# Tuning a nanobody against an Aeropyrum recombinase

The starting design is a nanobody that lays its CDR1 loop along a strand of a site-specific recombinase from Aeropyrum, with side chains reaching onto a neighbouring helix. Nothing here was measured: all structures and binding effects are computational predictions.

The target, possibly a single domain: MPGASGNSAGEGSGGCGLEERAVALVSGLAESNPQLEAVLEVTGGVARVYVREECEGECGLEDWKVHLSLQASRLGLRIRSYRREDGWSVVELTCG

The starting nanobody: QVQLQESGGGLVQAGGSLRLSCAASGSYLFMNGRGWYRQAPGKQREFVAISKGGRTDYAGSVKGRFTISRDNAKNTVYLQMNSLEPEDTAVYYCNVDLKPRNYWGQGTQVTVSA

In silico complex, binder last:
């Protein structure tokens, strides 16, 4: 969509390294939470992380959200939004 | 949006081996279910193998001969096929299920001659 891709990091890719940081974030999340599956898409200055918990028995403890938030802050990423979509938790991250 | 590309198919004699690869691009995939299916001429597409999380599962007809593995750094899954038989001749497709969406590769031909 117009405008969203160019404002924060679209032309100066050296400032944040959004893609590299987002990959590091989600890799760490998946390593610490083997019951999760995740998909990461990075486009237009936004990293969109889809997370789904596959559970048999105990599920929905959601400690991964706290983990994600802490690690995003440490990696210099800002959580822009959180929503649920078709059984996925969707987290949007930007530089900043 | 995920694109899947199979490679490694070909012609091999019975008893031989092949290794198929399925590279994913467009998105990074972590612990998602990734599988292999095959379709022989005149037959329906059938399940071969799946890797999800730390678990694997196989169709009975290939168990013990085929091994699925993955390299998360390369966003790629593999199917090592040993002790191939003519009945393994088919187009092999890789798949990732990201419900509600389901993604398939274009297929790679495996032909096992007697």
């Amino acid at each position: 969509m117009p405008g969203a891709s160019g404002n924060s990091a679209g032309e100066g890719s050296g400032g944040c390294g959004l893609e590299e940081r987002a990959v590091a974030l989600v890799s760490g999340l998946a390593e610490s939470n083997p019951q999760l599956e995740a998909v990461l898409e990075v486009t237009g200055g936004v990293a969109r992380v889809y997370v789904r918990e596959e559970c048999e028995g105990e599920c929905g403890l959601e400690d991964w959200k706290v983990h994600l938030s802490l690690q995003a802050s440490r990696l210099g990423l800002r959580i822009r939004s959180y929503r649920r979509e078709d059984g996925w938790s969707v987290v949007e991250l930007t530089c900043g | 949006q995920v694109q899947l590309q199979e490679s490694g198919g070909g012609l091999v004699q019975a008893g031989g081996s092949l290794r198929l690869s399925c590279a994913a691009s467009g998105s990074y995939l972590f612990m998602n279910g990734r599988g292999w299916y095959r379709q022989a001429p005149g037959k329906q597409r059938e399940f071969v193998a799946i890797s999800k999380g730390g678990r694997t599962d196989y169709a009975g007809s290939v168990k013990g001969r085929f091994t699925i593995s993955r390299d998360n750094a390369k966003n790629t899954v593999y199917l090592q096929m040993n002790s191939l038989e003519p009945e393994d001749t088919a187009v092999y497709y890789c798949n990732v299920d990201l419900k509600p969406r389901n993604y398939w590769g274009q297929g790679t031909q495996v032909t096992v001659s007697a």

Numbering is sequential along each chain. Binder Tyr28 and Phe30 pair their backbones with target Leu40 and Ala38, while their rings rest against the helix. From CDR3, Leu98 meets target Val39 and Trp88, and the Lys99 backbone hydrogen-bonds to that tryptophan. Each mutant is built on and compared with the best design so far, the current lead.

## Phe30→Glu

This CDR1 replacement brings a large predicted loss. The phenylalanine nestles against target Val26, Ser27, Ala30 and Ala38, whereas the glutamate mutant cannot be placed reliably. A charge is probably costly to bury in this mostly nonpolar patch.

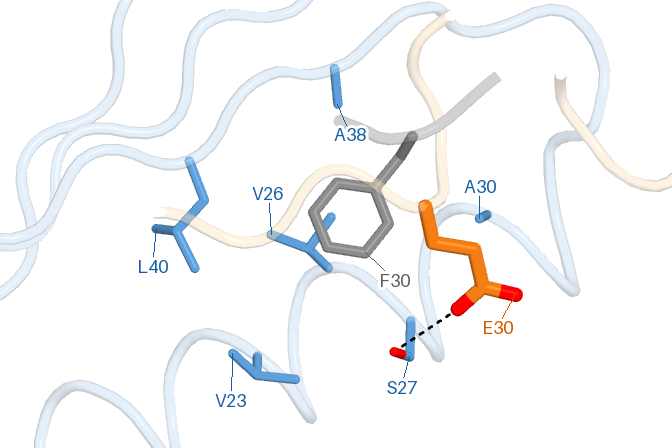
Phe30→Glu, with the old side chain gray, the new one orange, and target Val23, Val26, Ser27, Ala30, Ala38 and Leu40 blue. In every panel, a dashed line is a polar contact in that particular model; a bond that most other predictions lack is treated as absent in the text.

## Gly33→Asp/Asp97→Tyr

The pair ranks higher and becomes the current lead. Both positions, in CDR1 and CDR3 respectively, only graze the target before and after. Elsewhere, binder Asn32 gains a hydrogen bond to the backbone of target Ala38, while binder Lys52 loses its salt bridge to target Glu37. The benefit may come through loop shape, and this comparison cannot assign it to either replacement.

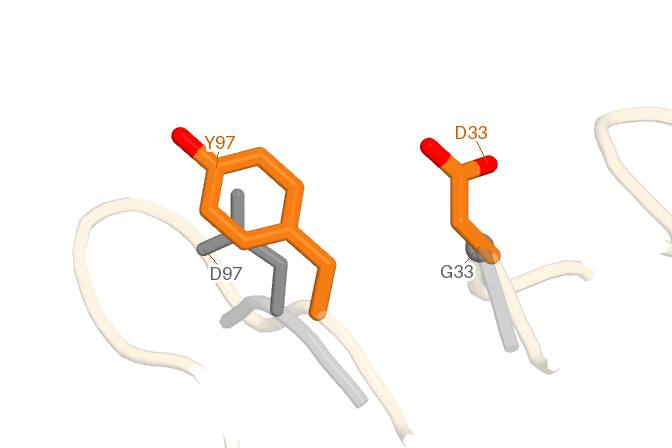
Gly33→Asp/Asp97→Tyr, with no target residue near enough to draw.

## Leu29→Arg/Lys99→Gln

This mutant ranks lower. The pose shifts, and binder residue 29 leaves target Val39 to form a salt bridge with Glu19 and lie against Leu40 and Val42. Binder Tyr28 loses its hold on that glutamate, and Gln99 lacks the lysine's backbone bond to target Trp88. The new salt bridge apparently fails to repay what is given up.

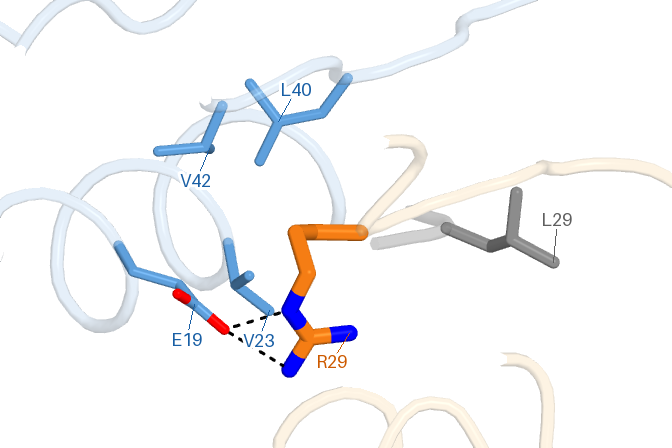
Leu29→Arg near target Glu19, Val23, Leu40 and Val42, with the old binder laid onto the new pose.

## Asn32→Ile

Isoleucine at this CDR1 position gives a predicted loss. Asparagine hydrogen-bonds to target Glu37 and the Ala38 backbone. Isoleucine leans on target Glu37 and Val39 but has no polar group to replace those bonds, suggesting that hydrogen bonding is worth more here than nonpolar surface.

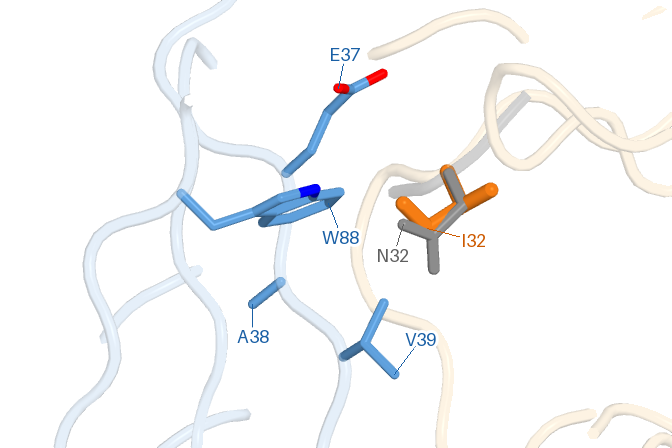
Asn32→Ile beside target Glu37, Ala38, Val39 and Trp88.

## Tyr97→Ser

The serine mutant ranks far lower. Neither side chain has much contact with the target, so direct interactions do not explain the drop. Binder Asn32 does lose its bond to target Ala38, and one possibility is that the bulky tyrosine helps hold the loops in position.

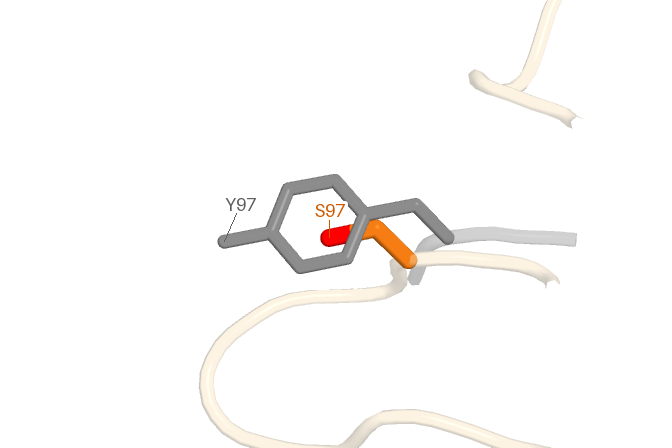
Tyr97→Ser, with no target residue within drawing distance.

## Leu98→Phe

A large predicted loss follows this CDR3 replacement. Leucine sits against target Val39, but with phenylalanine no convincing complex emerges. Both are hydrophobic, so the likely problem is the size or flat shape of the ring.

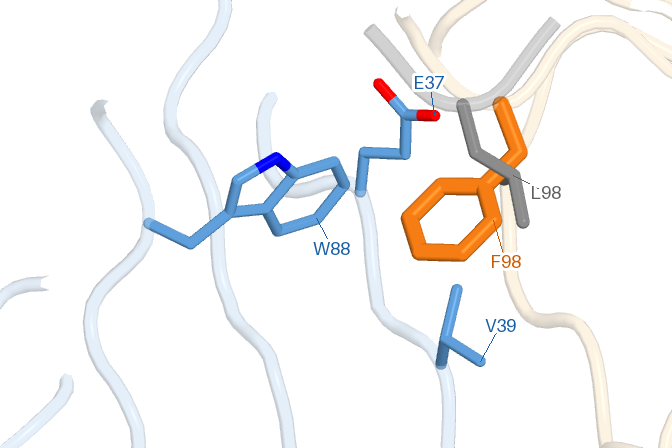
Leu98→Phe with target Glu37, Val39 and Trp88.

## Tyr28→Met/Met31→Tyr

Exchanging these CDR1 residues ranks far lower. In the current lead, Tyr28 hydrogen-bonds to target Glu19 and covers Val23 and Leu40, while binder Met31 touches target Glu37. The mutant has no dependable pose. Losing the ring and hydroxyl at 28 is a plausible cause, though either replacement could contribute.

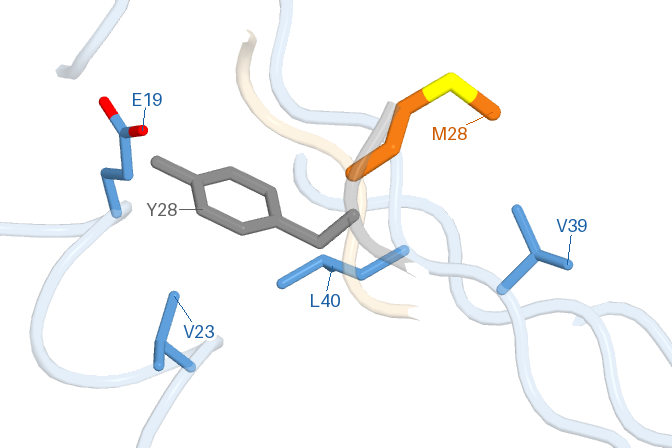
Tyr28→Met among target Glu19, Val23, Val39 and Leu40.

## Lys99→Glu

Reversing this CDR3 charge leaves the ranking essentially unchanged, so lysine stays. It lies near the positive target Arg52, where glutamate might seem a better partner. Yet both residues rest on that arginine and keep the backbone bond to target Trp88. Charge may matter little here, or any benefit may be offset by binder Asn32 losing its bond to target Ala38.

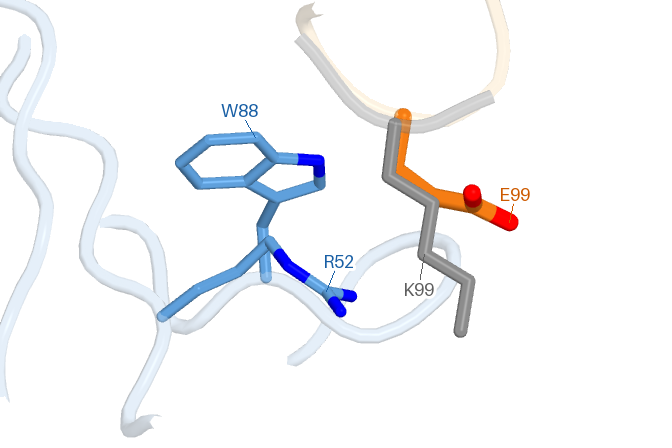
Lys99→Glu next to target Arg52 and Trp88.

## Tyr28→Lys/Asn32→Ile

Together these produce a large predicted loss, and the binder's placement becomes uncertain. Lysine could in principle pair with target Glu19, but it lacks the ring that covers target Val23 and Leu40. Asn32→Ile alone does less damage, which suggests that replacing the tyrosine adds a cost.

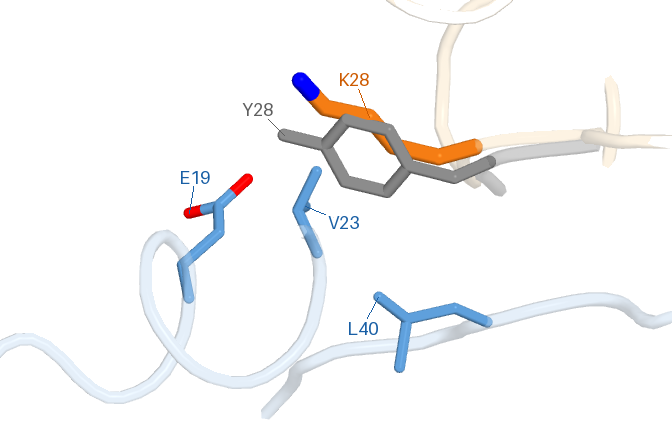
Tyr28→Lys laid onto the earlier design's pose, near target Glu19, Val23 and Leu40.

## Phe30→Ile/Lys99→Ala

This mutant falls far below the current lead, with no trustworthy pose to inspect. Isoleucine may be too short to reach across target Val26, Ser27 and Ala38 as phenylalanine does. Alanine also removes the side chain lying against target Arg52, and the two effects cannot be separated.

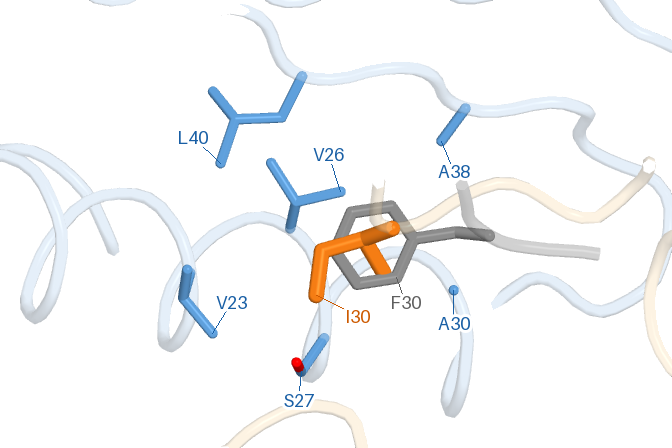
Phe30→Ile facing target Val23, Val26, Ser27, Ala30, Ala38 and Leu40.

## Leu29→Ile/Leu98→Glu

The result is a large predicted loss. Both leucines originally meet target Val39. In the shifted pose, Ile29 moves over to target Glu19, Val23, Leu40 and Val42, and binder Tyr28 loses its packing against Leu40. Binder Glu98 stays on target Val39, probably a poor neighbour for a carboxylate.

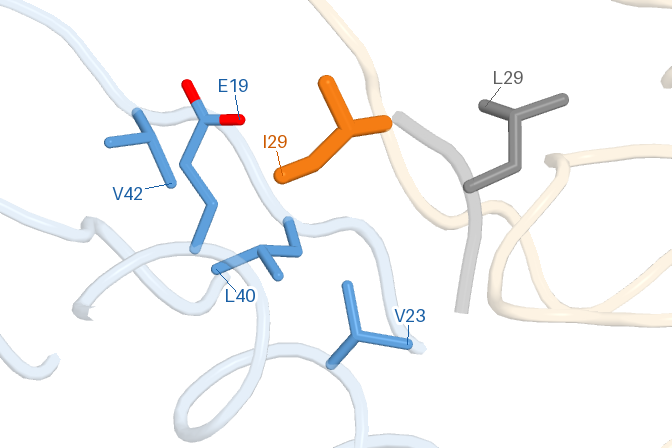
Leu29→Ile near target Glu19, Val23, Leu40 and Val42, with the old binder overlaid on the new pose.

## Asp33→Arg

Arginine here ranks lower. Aspartate only skims target Glu37, and arginine, despite its complementary charge, does no more than brush target Glu37 and Glu54. The cost may be indirect: binder Met31 loses its packing on target Glu37, and binder Asn32 its bond to target Ala38.

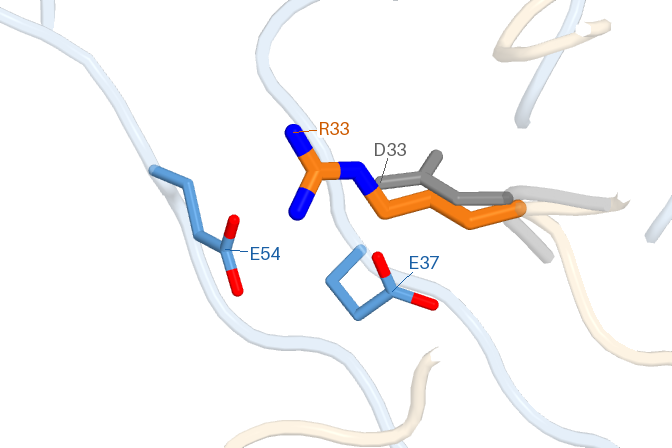
Asp33→Arg with target Glu37 and Glu54, the old binder laid onto the new pose.

## Gly26→Trp/Leu98→Asn

This combination ranks far lower and yields no credible binding arrangement. Binder Gly26 hardly reaches target Glu41, and tryptophan could crowd or stiffen the start of CDR1. Asparagine, meanwhile, puts a polar amide where leucine meets target Val39. Either could be responsible.

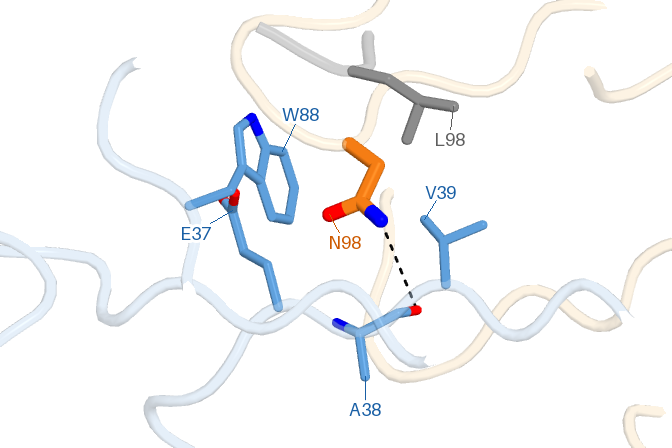
Leu98→Asn beside target Glu37, Ala38, Val39 and Trp88.

## Asn32→Met/Lys99→Gln

The predicted loss is large, and the complex is too uncertain to read. Methionine cannot reproduce asparagine's hydrogen bonds to target Glu37 and Ala38. Glutamine may also disturb the contacts with target Arg52 and Trp88, but neither replacement is tested alone.

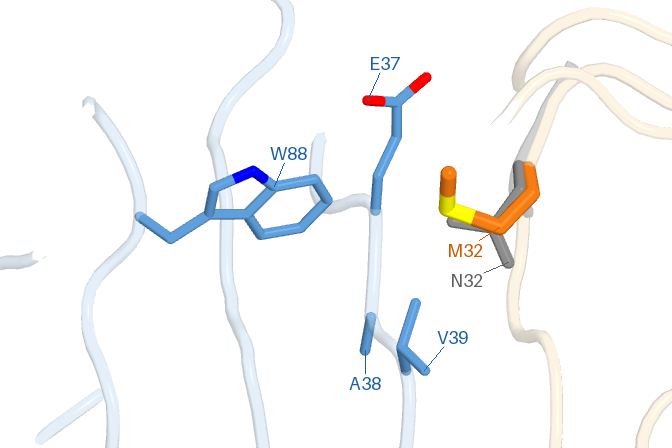
Asn32→Met near target Glu37, Ala38, Val39 and Trp88.

## Leu98→Lys

With lysine, the design ranks far lower and has no well-defined pose. Target Glu37 and Glu41 are nearby, but the surface that leucine actually uses is the nonpolar Val39. Taken with the phenylalanine result, this suggests a site selective for both shape and hydrophobicity.

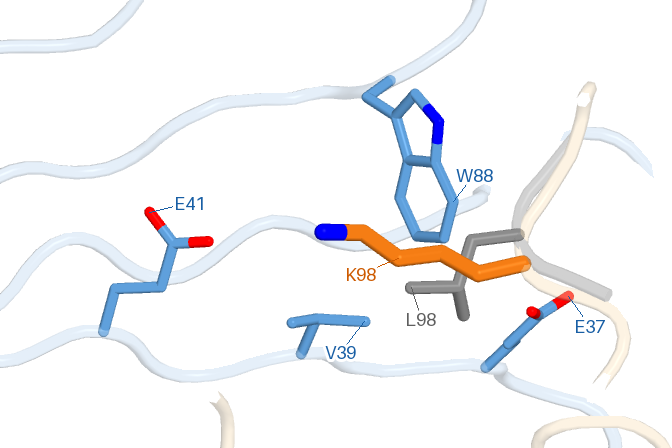
Leu98→Lys among target Glu37, Val39, Glu41 and Trp88.

## Gly26→Ile/Tyr97→Pro

These replacements cause a large predicted loss, leaving the binder without a reliable placement. The original residues only brush target Glu41 and Glu37, respectively, so lost contacts explain little. Removing a flexible glycine and introducing a rigid proline could each distort a loop.

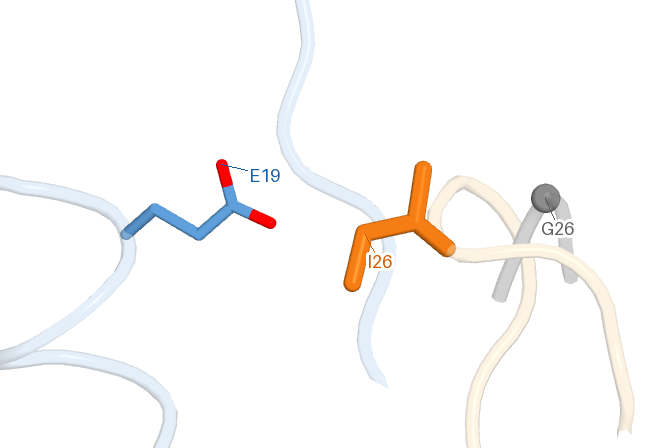
Gly26→Ile laid onto the earlier design's pose, with target Glu19.

## Tyr28→Phe/Leu29→Val

This mutant ranks far lower. Conservative as the replacements look, CDR1 slips along the strand. Binder Val29 leaves target Val39 for the tyrosine's former site on Glu19, Val23 and Leu40, while binder Phe28 moves to target Val39 and Glu41. Binder Phe30 loses its backbone pairing with target Ala38. The tyrosine hydroxyl may help set the alignment, but the pose also shifts in the other mutants that replace Leu29.

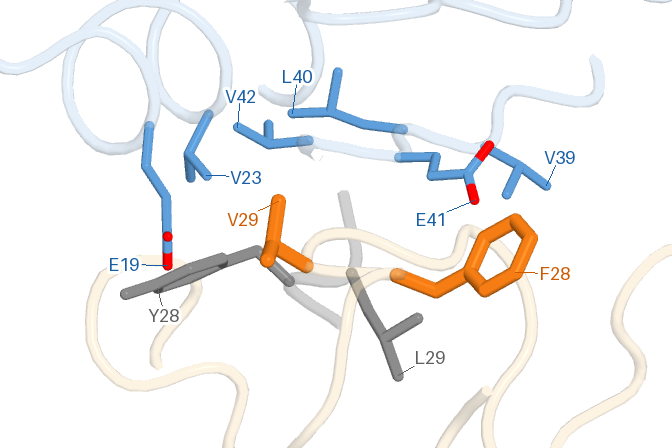
Tyr28→Phe/Leu29→Val with target Glu19, Val23 and Val39 through Val42, the old binder overlaid on the new pose.

## Met31→Lys

Lysine delivers a predicted gain and is carried forward. Methionine rests on target Glu37. Lysine keeps that contact, also lies against target Ala30 in the helix, and hydrogen-bonds to its backbone. A long nonpolar stem with a hydrogen-bond donor at the tip seems well suited to bridging strand and helix.

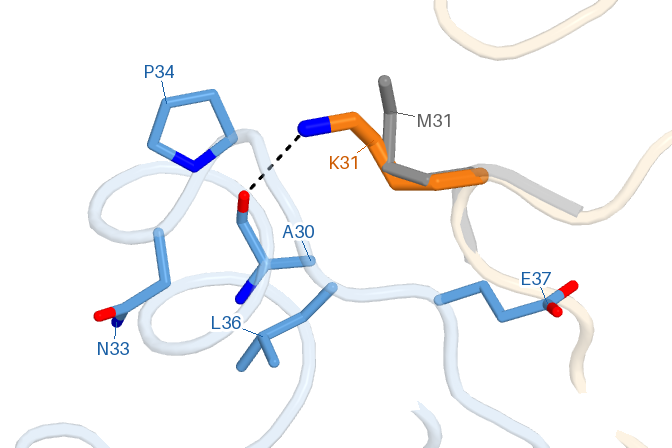
Met31→Lys with target Ala30, Asn33, Pro34, Leu36 and Glu37.

## The resulting design

The best design overall carries Met31→Lys/Gly33→Asp/Asp97→Tyr. It ranks higher than the start, and its interface is predicted with moderate confidence.

Its sequence: QVQLQESGGGLVQAGGSLRLSCAASGSYLFKNDRGWYRQAPGKQREFVAISKGGRTDYAGSVKGRFTISRDNAKNTVYLQMNSLEPEDTAVYYCNVYLKPRNYWGQGTQVTVSA

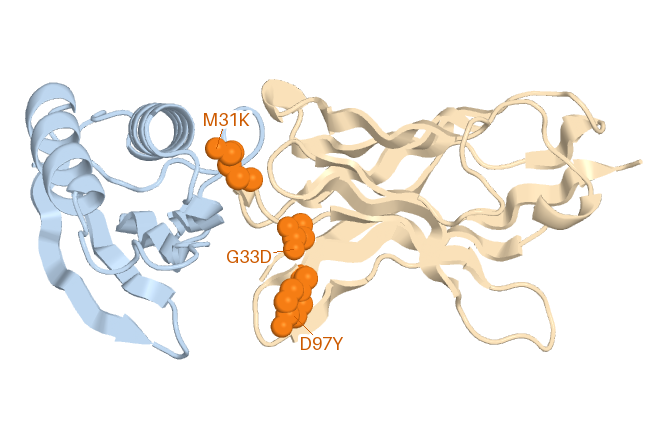
The whole final complex, with the target pale blue, the binder pale orange and the side chains that differ from the start as orange spheres.

## What this target wants from a binder

The predictions favor a CDR1 that pairs its backbone with target Ala38 and Leu40 and presents aromatic rings to the helix: tyrosine at binder position 28, which also bonds to target Glu19, and phenylalanine at 30. Leucines at binder positions 29 and 98 cover target Val39. Beside this core, the preferred side chains hydrogen-bond to the target's backbone, with lysine at 31 and asparagine at 32.

At the binder's periphery, tyrosine at 97 is favored over serine and aspartate at 33 over arginine, although neither makes much contact. Position 99 bonds to target Trp88 through its backbone and accepts lysine or glutamate about equally.

The same predictions argue against charges at binder positions 30 and 98, phenylalanine at 98, nonpolar residues at 32, and changes that slide CDR1 along the strand. An opposite charge nearby on the target is not enough to expect tighter binding.